User: The target is an antibiotic biosynthesis monooxygenase from Bacillaceae.

Target sequence: MNVYMTTGTFDFLKKIENKYPGEMVMMVNQNGALLLHETAGKTVFSAPRRYEAIEAIGEIPNEGFAIMNNIPVTEEGRPLFEHQMKGKGVVLKNVSGLIALRVLRPLTSNTYIIMSVWENETDYEKWQSSPANFLADHQNTISSGQQKIFESAPYTSEYMITE

Starting nanobody, numbered sequentially: QVQLQESGGGLVQAGGSLRLSCAASGRLDDLIAVAWFRQTPGKEREFVAAILEEDGITLYADSVKGRLTISRGNAKNTVSLQMNVLKPDDTAVYYCAAFIIEDDTLTEYWGQGTQVTVSS

Folding the sequences together gives this model.
């Protein structure tokens, strides 16, 4: 499954979405808009961010609260990182309020994305404050001090999924 | 139902060591992880260390890396936390927790806690 993303203004991206009804997911936050396209085919975006979904749970809804954890990974760290991500998929699918999960392998960059879609922001916040959250924490998942997996500090982007 | 029993807490001078132990009993099917948390008065519980059941991977909070070591204990269904080079800031109640999937839900079980006090 290929996953393509492009960013822009809401109005610009809405025109693209309207040309491909039912194929795209519109996400917005205070910094702008993002259009996401899951497909087996080629991208229709002129300058896409390109990913392969190596884990996929649930269907992405037409409304919800989306979190993208952006994780820059060194080339040497990619095999270990991907191994650890498979274990986290099992834990996350049992978390209340989670609708969908995607682990996205970058095809042209170094930044993985773990995308989770929640029924609402409150359910995400309950998970974040849960003692079990360490099971999905991507920053300190490795035995102490052995190797640097992260190319740079991970960061989180939040979106509302809208129609 | 799962029961957890911590032991090994106490008073120790700064720079000293303690070994905490957690014994788990009851229905441990689908156990995901055993972890240690700690809590000081007026603060929320904070994650310390965990060991994952399936592959034995150990996880640590940054504040304790290199000083604390989680491992499986000698007795069945036990987990140990070796605590070295202890600092006054390590003073807290230490809780053992087990994380288990029950009825498609991630469920938490907690011990009663054991006090660790590090004097200067």
């Amino acid at each position: 499954m290929n996953v393509y993303m492009t960013t822009g203004t809401f109005d610009f991206l809405k025109k693209i979405e309207n040309k491909y009804p039912g194929e795209m997911v519109m996400m917005v936050n205070q910094n702008g808009a993002l259009l996401l396209h899951e497909t087996a085919g080629k991208t229709v975006f002129s300058a896409p961010r390109r990913y392969e979904a190596i884990e996929a749970i649930g269907e992405i809804p037409n409304e919800g609260f989306a979190i993208m954890n952006n994780i820059p990974v060194t080339e040497e760290g990619r095999p270990l990182f991907e191994h650890q991500m498979k274990g986290k998929g099992v834990v996350l699918k049992n978390v209340s309020g989670l609708i969908a999960l995607r682990v996205l392998r970058p095809l042209t960059s170094n930044t993985y994305i773990i995308m989770s879609v929640w029924e609402n922001e409150t359910d995400y916040e309950k998970w974040q404050s849960s003692p079990a959250n360490f099971l999905a924490d991507h920053q300190n998942t490795i035995s102490s001090g052995q190797q640097k997996i992260f190319e740079s500090a991970p960061y989180t982007s939040e979106y509302m999924i809208t129609e | 139902q799962v029961q957890l029993q911590e032991s090994g807490g106490g008073l120790v001078q700064a720079g000293g060591s303690l070994r905490l132990s957690c014994a788990a009993s009851g229905r441990l099917d689908d156990l995901i992880a055993v972890a240690w948390f700690r809590q000081t008065p007026g603060k929320e519980r904070e994650f310390v260390a965990a060991i994952l059941e399936e592959d034995g991977i150990t996880l640590y909070a940054d504040s304790v890396k290199g000083r604390l070591t989680i491992s499986r204990g000698n007795a069945k269904n036990t987990v140990s936390l070796q605590m070295n080079v202890l600092k006054p800031d390590d003073t807290a109640v230490y809780y053992c927790a087990a994380f288990i999937i029950e009825d498609d839900t991630l469920t938490e079980y907690w011990g009663q806690g054991t006090q660790v006090t590090v004097s200067s």

Reply: All structures and binding outcomes here are computed predictions, not measurements.

User: The nanobody's CDR3 residue Phe99 rests against target Pro131, Ala132, Phe134 and Leu135, while Thr105 grazes target Asn94. Give a verdict on p.Phe99Tyr + p.Thr105Lys: tighter, looser, or same predicted binding?

Reply: Much looser, with no reliable pose. Tyrosine's hydroxyl may fit this nonpolar patch poorly, though lysine could also be responsible.

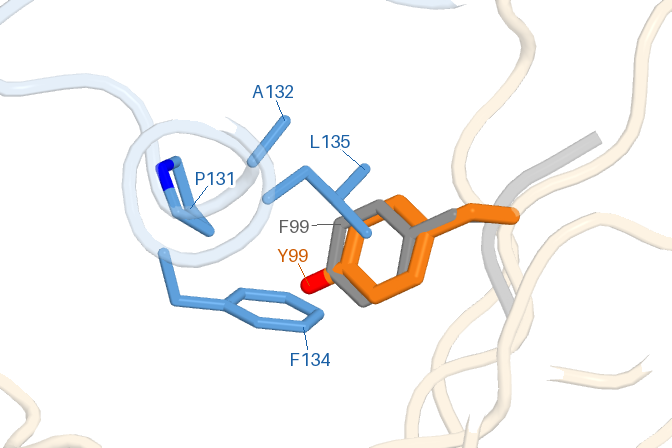
Position 99 with p.Phe99Tyr overlaid on the starting pose near target Pro131 and Phe134 (old side chain gray, new orange, target blue). These views use one predicted model apiece and draw its polar contacts as dashes; the description keeps to bonds found in a majority of the models.

User: Ala33 in CDR1 contacts target Phe134, and Asp55 in CDR2 brushes target His83. Where does p.Ala33Val + p.Asp55Ser + p.Phe99Tyr + p.Thr105Lys stand against the start?

Reply: Ahead in the predictions, so all four carry into the current lead. The pose shifts: Val33 and Ile32 meet target Val91, Ser55 brushes Gly87, Tyr99 keeps only Ala132, and Lys105 grazes Asn94. Adding Val33 and Ser55 reverses the earlier loss, perhaps through nonpolar packing on Val91, but their contributions are not separated.

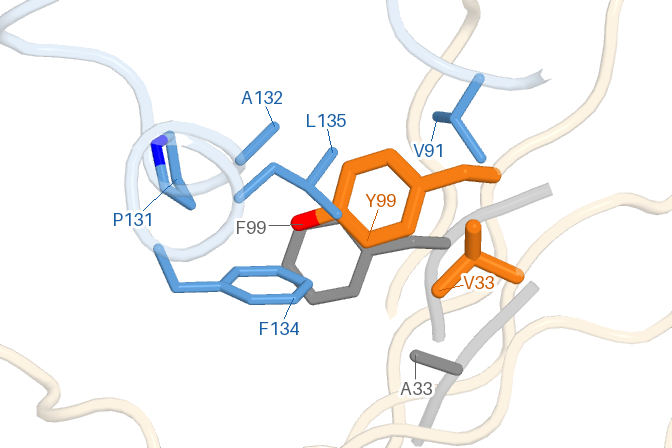
Close-up of p.Phe99Tyr and p.Ala33Val with target Val91, Ala132 and Phe134.

User: Ala50 touches target Phe134, Ile57 touches His83 and Gln84, and Leu59 touches Lys88 and Phe134. Asp104's backbone hydrogen-bonds to target Asn94. What's the likely effect of p.Ala50Ser + p.Ile57Lys + p.Leu59Glu + p.Asp104Pro?

Reply: Likely a large loss, with no dependable pose. Polar groups replace three nonpolar CDR2 contacts, and proline may distort CDR3.

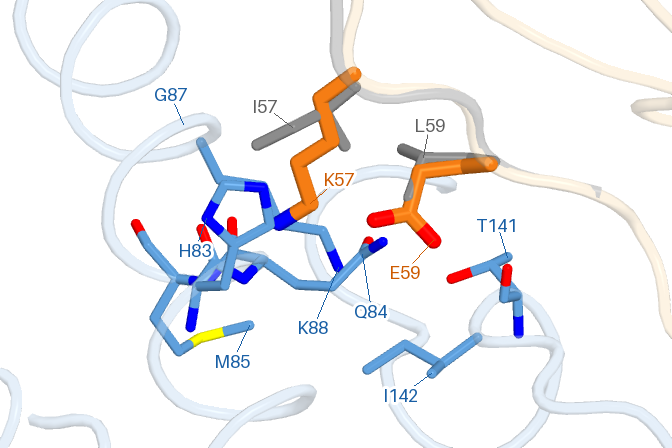
An overlay of p.Leu59Glu and p.Ile57Lys on the earlier pose, near target His83, Gln84 and Lys88.

User: Leu106 lies against target Val91 and Asn94, sharing a backbone hydrogen bond with the latter. Does p.Leu59Met + p.Leu106Ser hold the target more firmly than the current lead?

Reply: No, far less firmly in the model, and placement is uncertain. Serine offers little to cover Val91, and flexible methionine may fit less snugly than leucine.

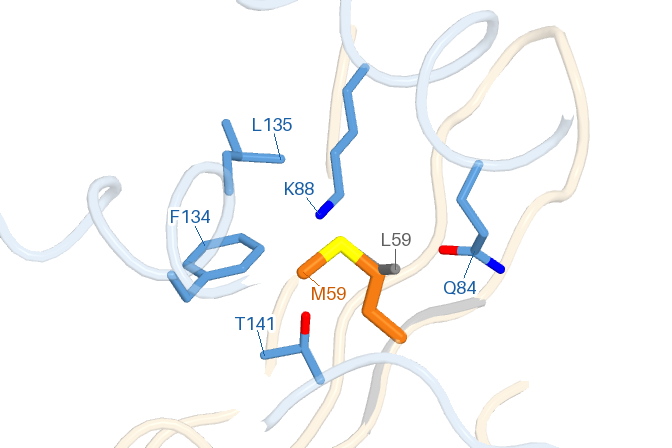
Here p.Leu59Met is superimposed on the earlier pose beside target Lys88 and Phe134.

User: Ile57 meets target His83 and Gln84, while positions 104 to 106 run along target Asn94. Is p.Ile57Leu + p.Asp104Ser + p.Lys105Tyr + p.Leu106Met predicted tighter, looser, or the same?

Reply: Much looser, without a trustworthy pose. Positions 57 and 106 remain hydrophobic, so shape may matter, or the other CDR3 substitutions may be to blame.

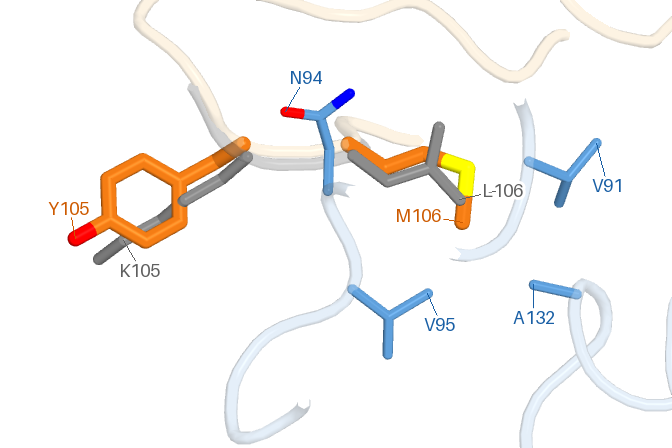
A view of p.Leu106Met and p.Lys105Tyr with target Val91 and Asn94.

User: Leu59 sits on target Lys88 and Phe134, and Leu106 on Val91 and Asn94. Where does p.Leu59Val + p.Leu106Tyr stand?

Reply: Far behind in the predictions, with no settled pose. Valine shortens one contact and tyrosine enlarges the other, so both sites may prefer leucine's shape.

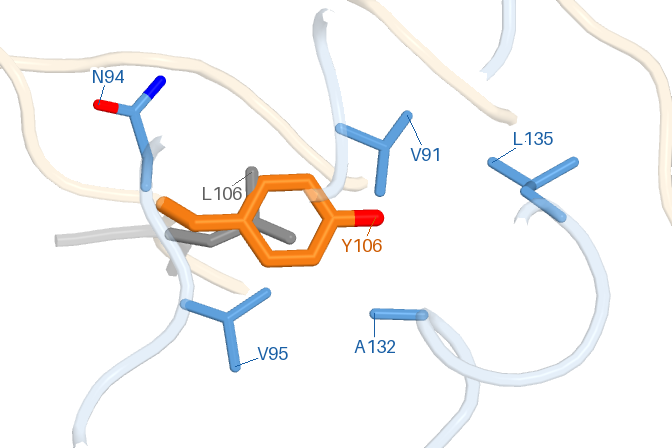
Close-up of p.Leu106Tyr near target Val91, Asn94 and Val95.

User: Tyr99 contacts target Ala132, Ala50 contacts Phe134, Ile57 meets His83 and Gln84, and Asp104 bonds to Asn94. What should p.Ala50Val + p.Ile57His + p.Tyr99Leu + p.Asp104Tyr do?

Reply: Likely weaken binding greatly; no convincing pose emerges. Valine could crowd Phe134 and histidine is more polar than isoleucine, but no single cause is isolated.

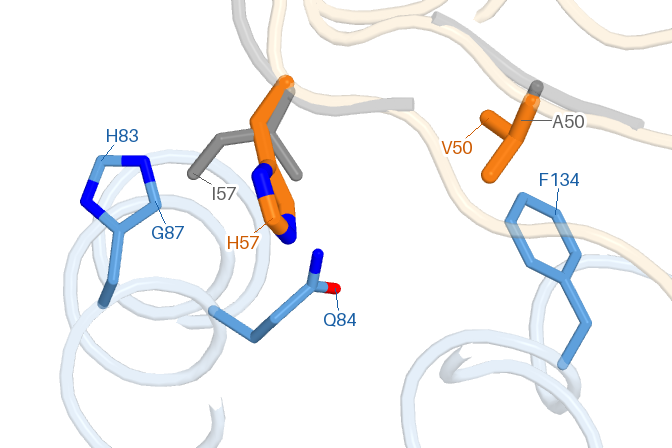
An overlay of p.Ile57His and p.Ala50Val on the earlier pose, with target His83, Gln84 and Phe134.

User: Ala35 also touches target Phe134, and Ile57 still covers His83 and Gln84. Does p.Ala35Thr + p.Ile57Ala bind more firmly?

Reply: No, far less firmly by prediction, and the pose is unresolved. Threonine may intrude on the ring's space, while alanine gives up most of isoleucine's surface.

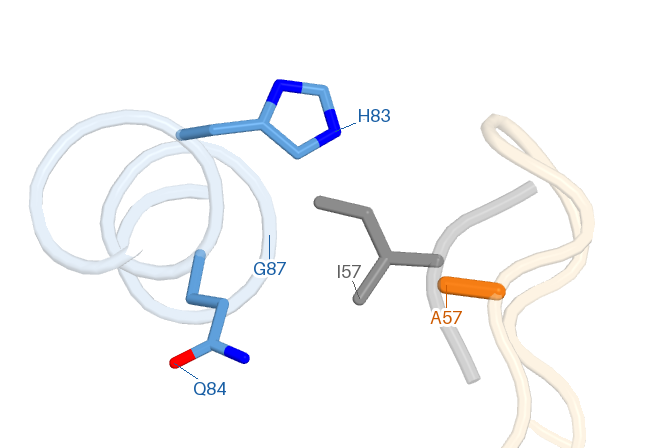
The p.Ile57Ala site beside target His83, Gln84 and Gly87.

User: Val33 touches target Val91, Leu59 touches Lys88 and Phe134, Tyr99 touches Ala132, and Glu108 touches Pro131. Your verdict on p.Val33Met + p.Leu59Asn + p.Tyr99Val + p.Glu108Asp?

Reply: Much looser, as modelled. The nanobody shifts: Met33 and Val99 meet target Pro131 and Ala132, Asp108 keeps Pro131, and Asn59 hydrogen-bonds to the backbone of Phe134 and Asn140. Positions 32 and 33 leave target Val91, and Ala35 leaves Phe134. The new bonds apparently cannot repay that lost packing.

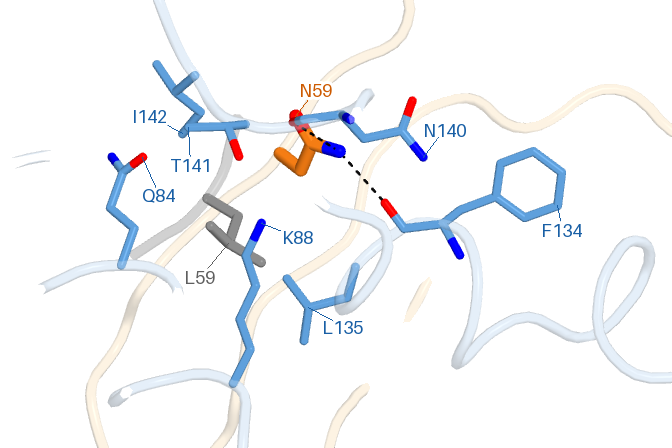
Close-up of p.Leu59Asn with target Lys88, Phe134 and Asn140.

User: Gly56 in CDR2 and Thr107 in CDR3 make no consistent target contact. Where does p.Gly56Asp + p.Thr107Glu stand?

Reply: Ahead by prediction, and both join the current lead. Neither new residue makes steady contact, so the interface doesn't explain it. Added negative charge or altered loop shape might contribute.

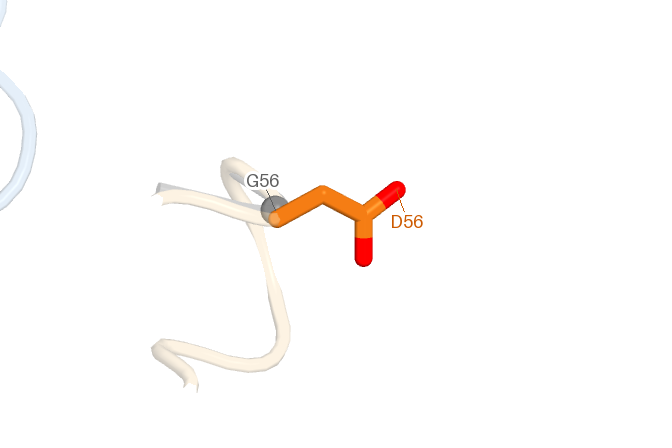
The p.Gly56Asp site, with no target residue close enough to draw.

User: Thr58 in CDR2 only skims target Gln84. What's the likely effect of p.Thr58Leu?

Reply: Likely a gain, and it enters the current lead. Leu58 still only skims Gln84, but framework Asp62 now packs against target Asn140, while Lys65 loses its hydrogen bond to that residue's backbone. The benefit may be an indirect adjustment of the neighboring strand.

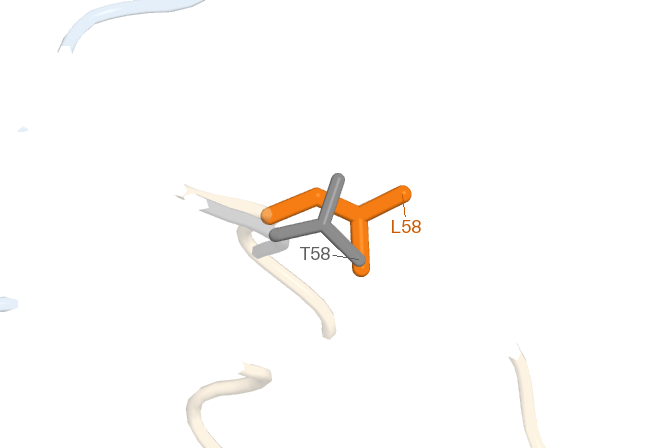
The p.Thr58Leu site, with no target residue near enough to show.

User: Ile32, Leu52 and Leu106 surround target Val91, Leu52 also touches Gly87 and Lys88, and Ala35 meets Phe134. Does p.Ile32Val + p.Ala35Ile + p.Leu52Trp + p.Leu106Asn bind more firmly?

Reply: No, far less firmly in the predictions, with no credible pose. Added bulk at 35 and 52 may clash, while the other substitutions reduce nonpolar cover for Val91.

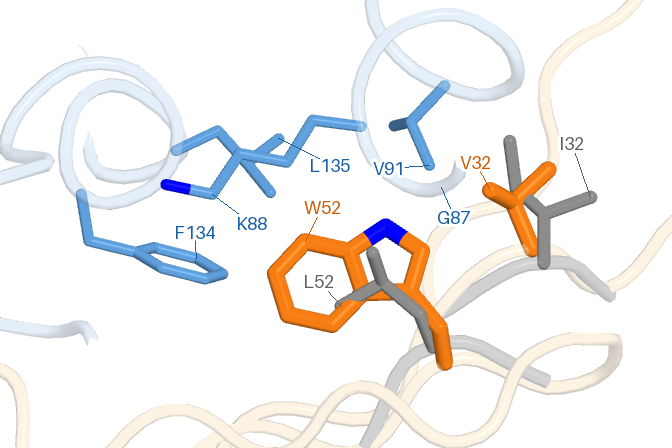
An overlay of p.Leu52Trp and p.Ile32Val on the earlier pose, near target Gly87, Lys88 and Val91.

User: Ala50 meets target Phe134, Leu52 spans Gly87, Lys88 and Val91, Lys105 grazes Asn94, and Glu108 meets Pro131. Is p.Ala50Ile + p.Leu52Tyr + p.Lys105Tyr + p.Glu108Phe tighter, looser, or the same?

Reply: Predicted much looser, with uncertain placement. A branched chain and three aromatic rings may overfill the interface.

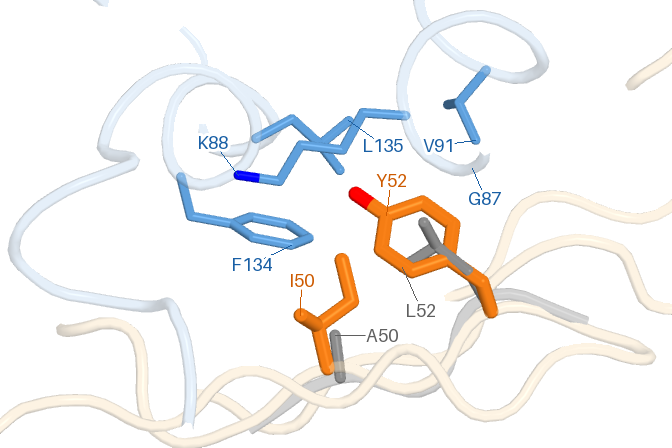
Here p.Leu52Tyr and p.Ala50Ile are superimposed on the earlier pose, with target Val91 and Phe134.

User: With Ala35 against target Phe134 and Leu52 near Lys88 and Val91, where does p.Ala35Asp + p.Leu52Glu stand?

Reply: Far behind, and the model finds no reliable pose. Glutamate could in principle pair with Lys88, but burying carboxylates against nonpolar groups is probably too costly.

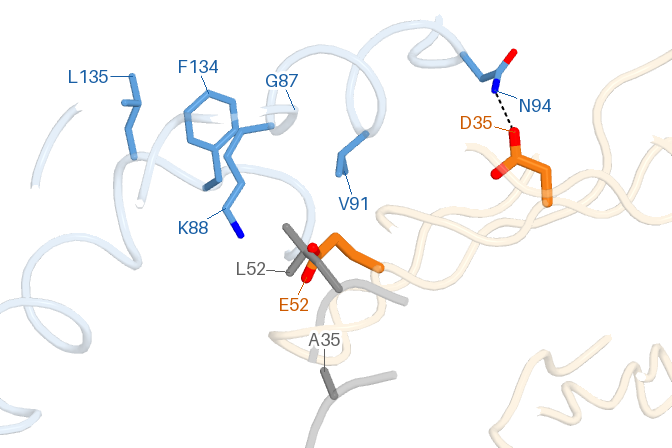
Close-up of p.Leu52Glu and p.Ala35Asp with target Lys88, Val91 and Phe134.

User: Val34 in CDR1 has no steady target contact. What's the likely effect of p.Val34Met?

Reply: Likely no real change, so the current lead stays. Met34 makes no steady contact either and probably points inward. Tyr99 gains target Phe134, while Ala35 loses it and Leu52 loses Val91, changes that may offset each other.

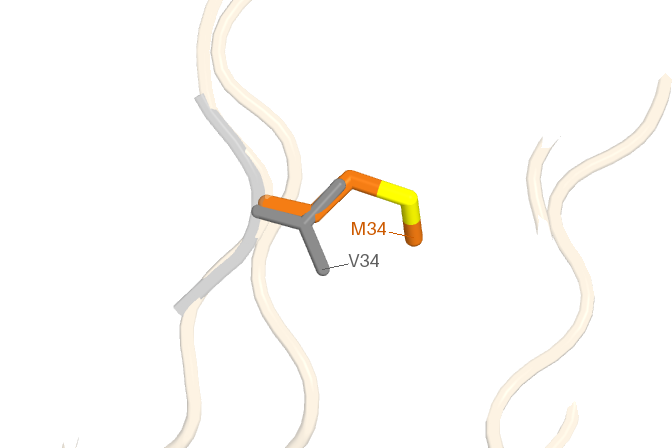
The p.Val34Met site, with no target residue within drawing range.

User: Leu58 skims target Gln84, and Asp104's backbone bonds to target Asn94. Does p.Leu58Ile + p.Asp104Met bind more firmly?

Reply: No, less firmly by prediction. Ile58 still skims Gln84, but Met104 only brushes Asn94, without the hydrogen bond. Ala35 also loses target Phe134, and Asp62 loses Asn140. Either substitution could be loosening the fit.

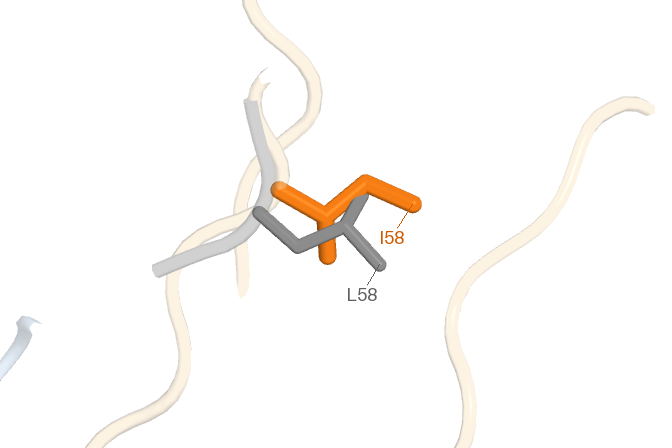
The p.Leu58Ile site, with no target residue close enough to appear.

User: Which candidate is best overall?

Reply: The one carrying p.Ala33Val + p.Asp55Ser + p.Gly56Asp + p.Thr58Leu + p.Phe99Tyr + p.Thr105Lys + p.Thr107Glu. It is predicted to bind far better than the start, with a confidently modelled interface.

Its sequence: QVQLQESGGGLVQAGGSLRLSCAASGRLDDLIVVAWFRQTPGKEREFVAAILEESDILLYADSVKGRLTISRGNAKNTVSLQMNVLKPDDTAVYYCAAYIIEDDKLEEYWGQGTQVTVSS

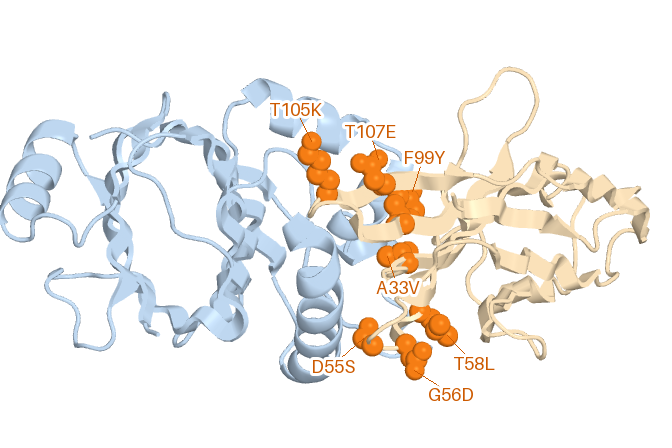
The final complex, target pale blue and nanobody pale orange, with substituted side chains as orange spheres.

User: What does this target want from a binder?

Reply: The predictions favor close nonpolar packing on a largely helical surface. Target Phe134 takes small Ala35 and Ala50, aromatic Phe37 and Phe47, and Leu59. Target Val91 takes aliphatic Ile32, Val33, Leu52 and Leu106. Ile57 covers target His83 and Gln84, while Phe37, Tyr99, Glu108 and Trp110 cover Pro131 and Ala132.

Hydrogen bonds involving backbone secure the edges, from nanobody positions 104 and 106 to target Asn94, and from 60, 62 and 65 to target residues 140 to 142. The peripheral Asp56, Leu58 and Glu107 are favored despite little direct contact.

The predictions argue against enlarging positions 35 and 50, burying charge, or replacing Leu52, Ile57, Leu59, Asp104 or Leu106. Those substitutions always came in combinations, so each individual penalty remains an inference.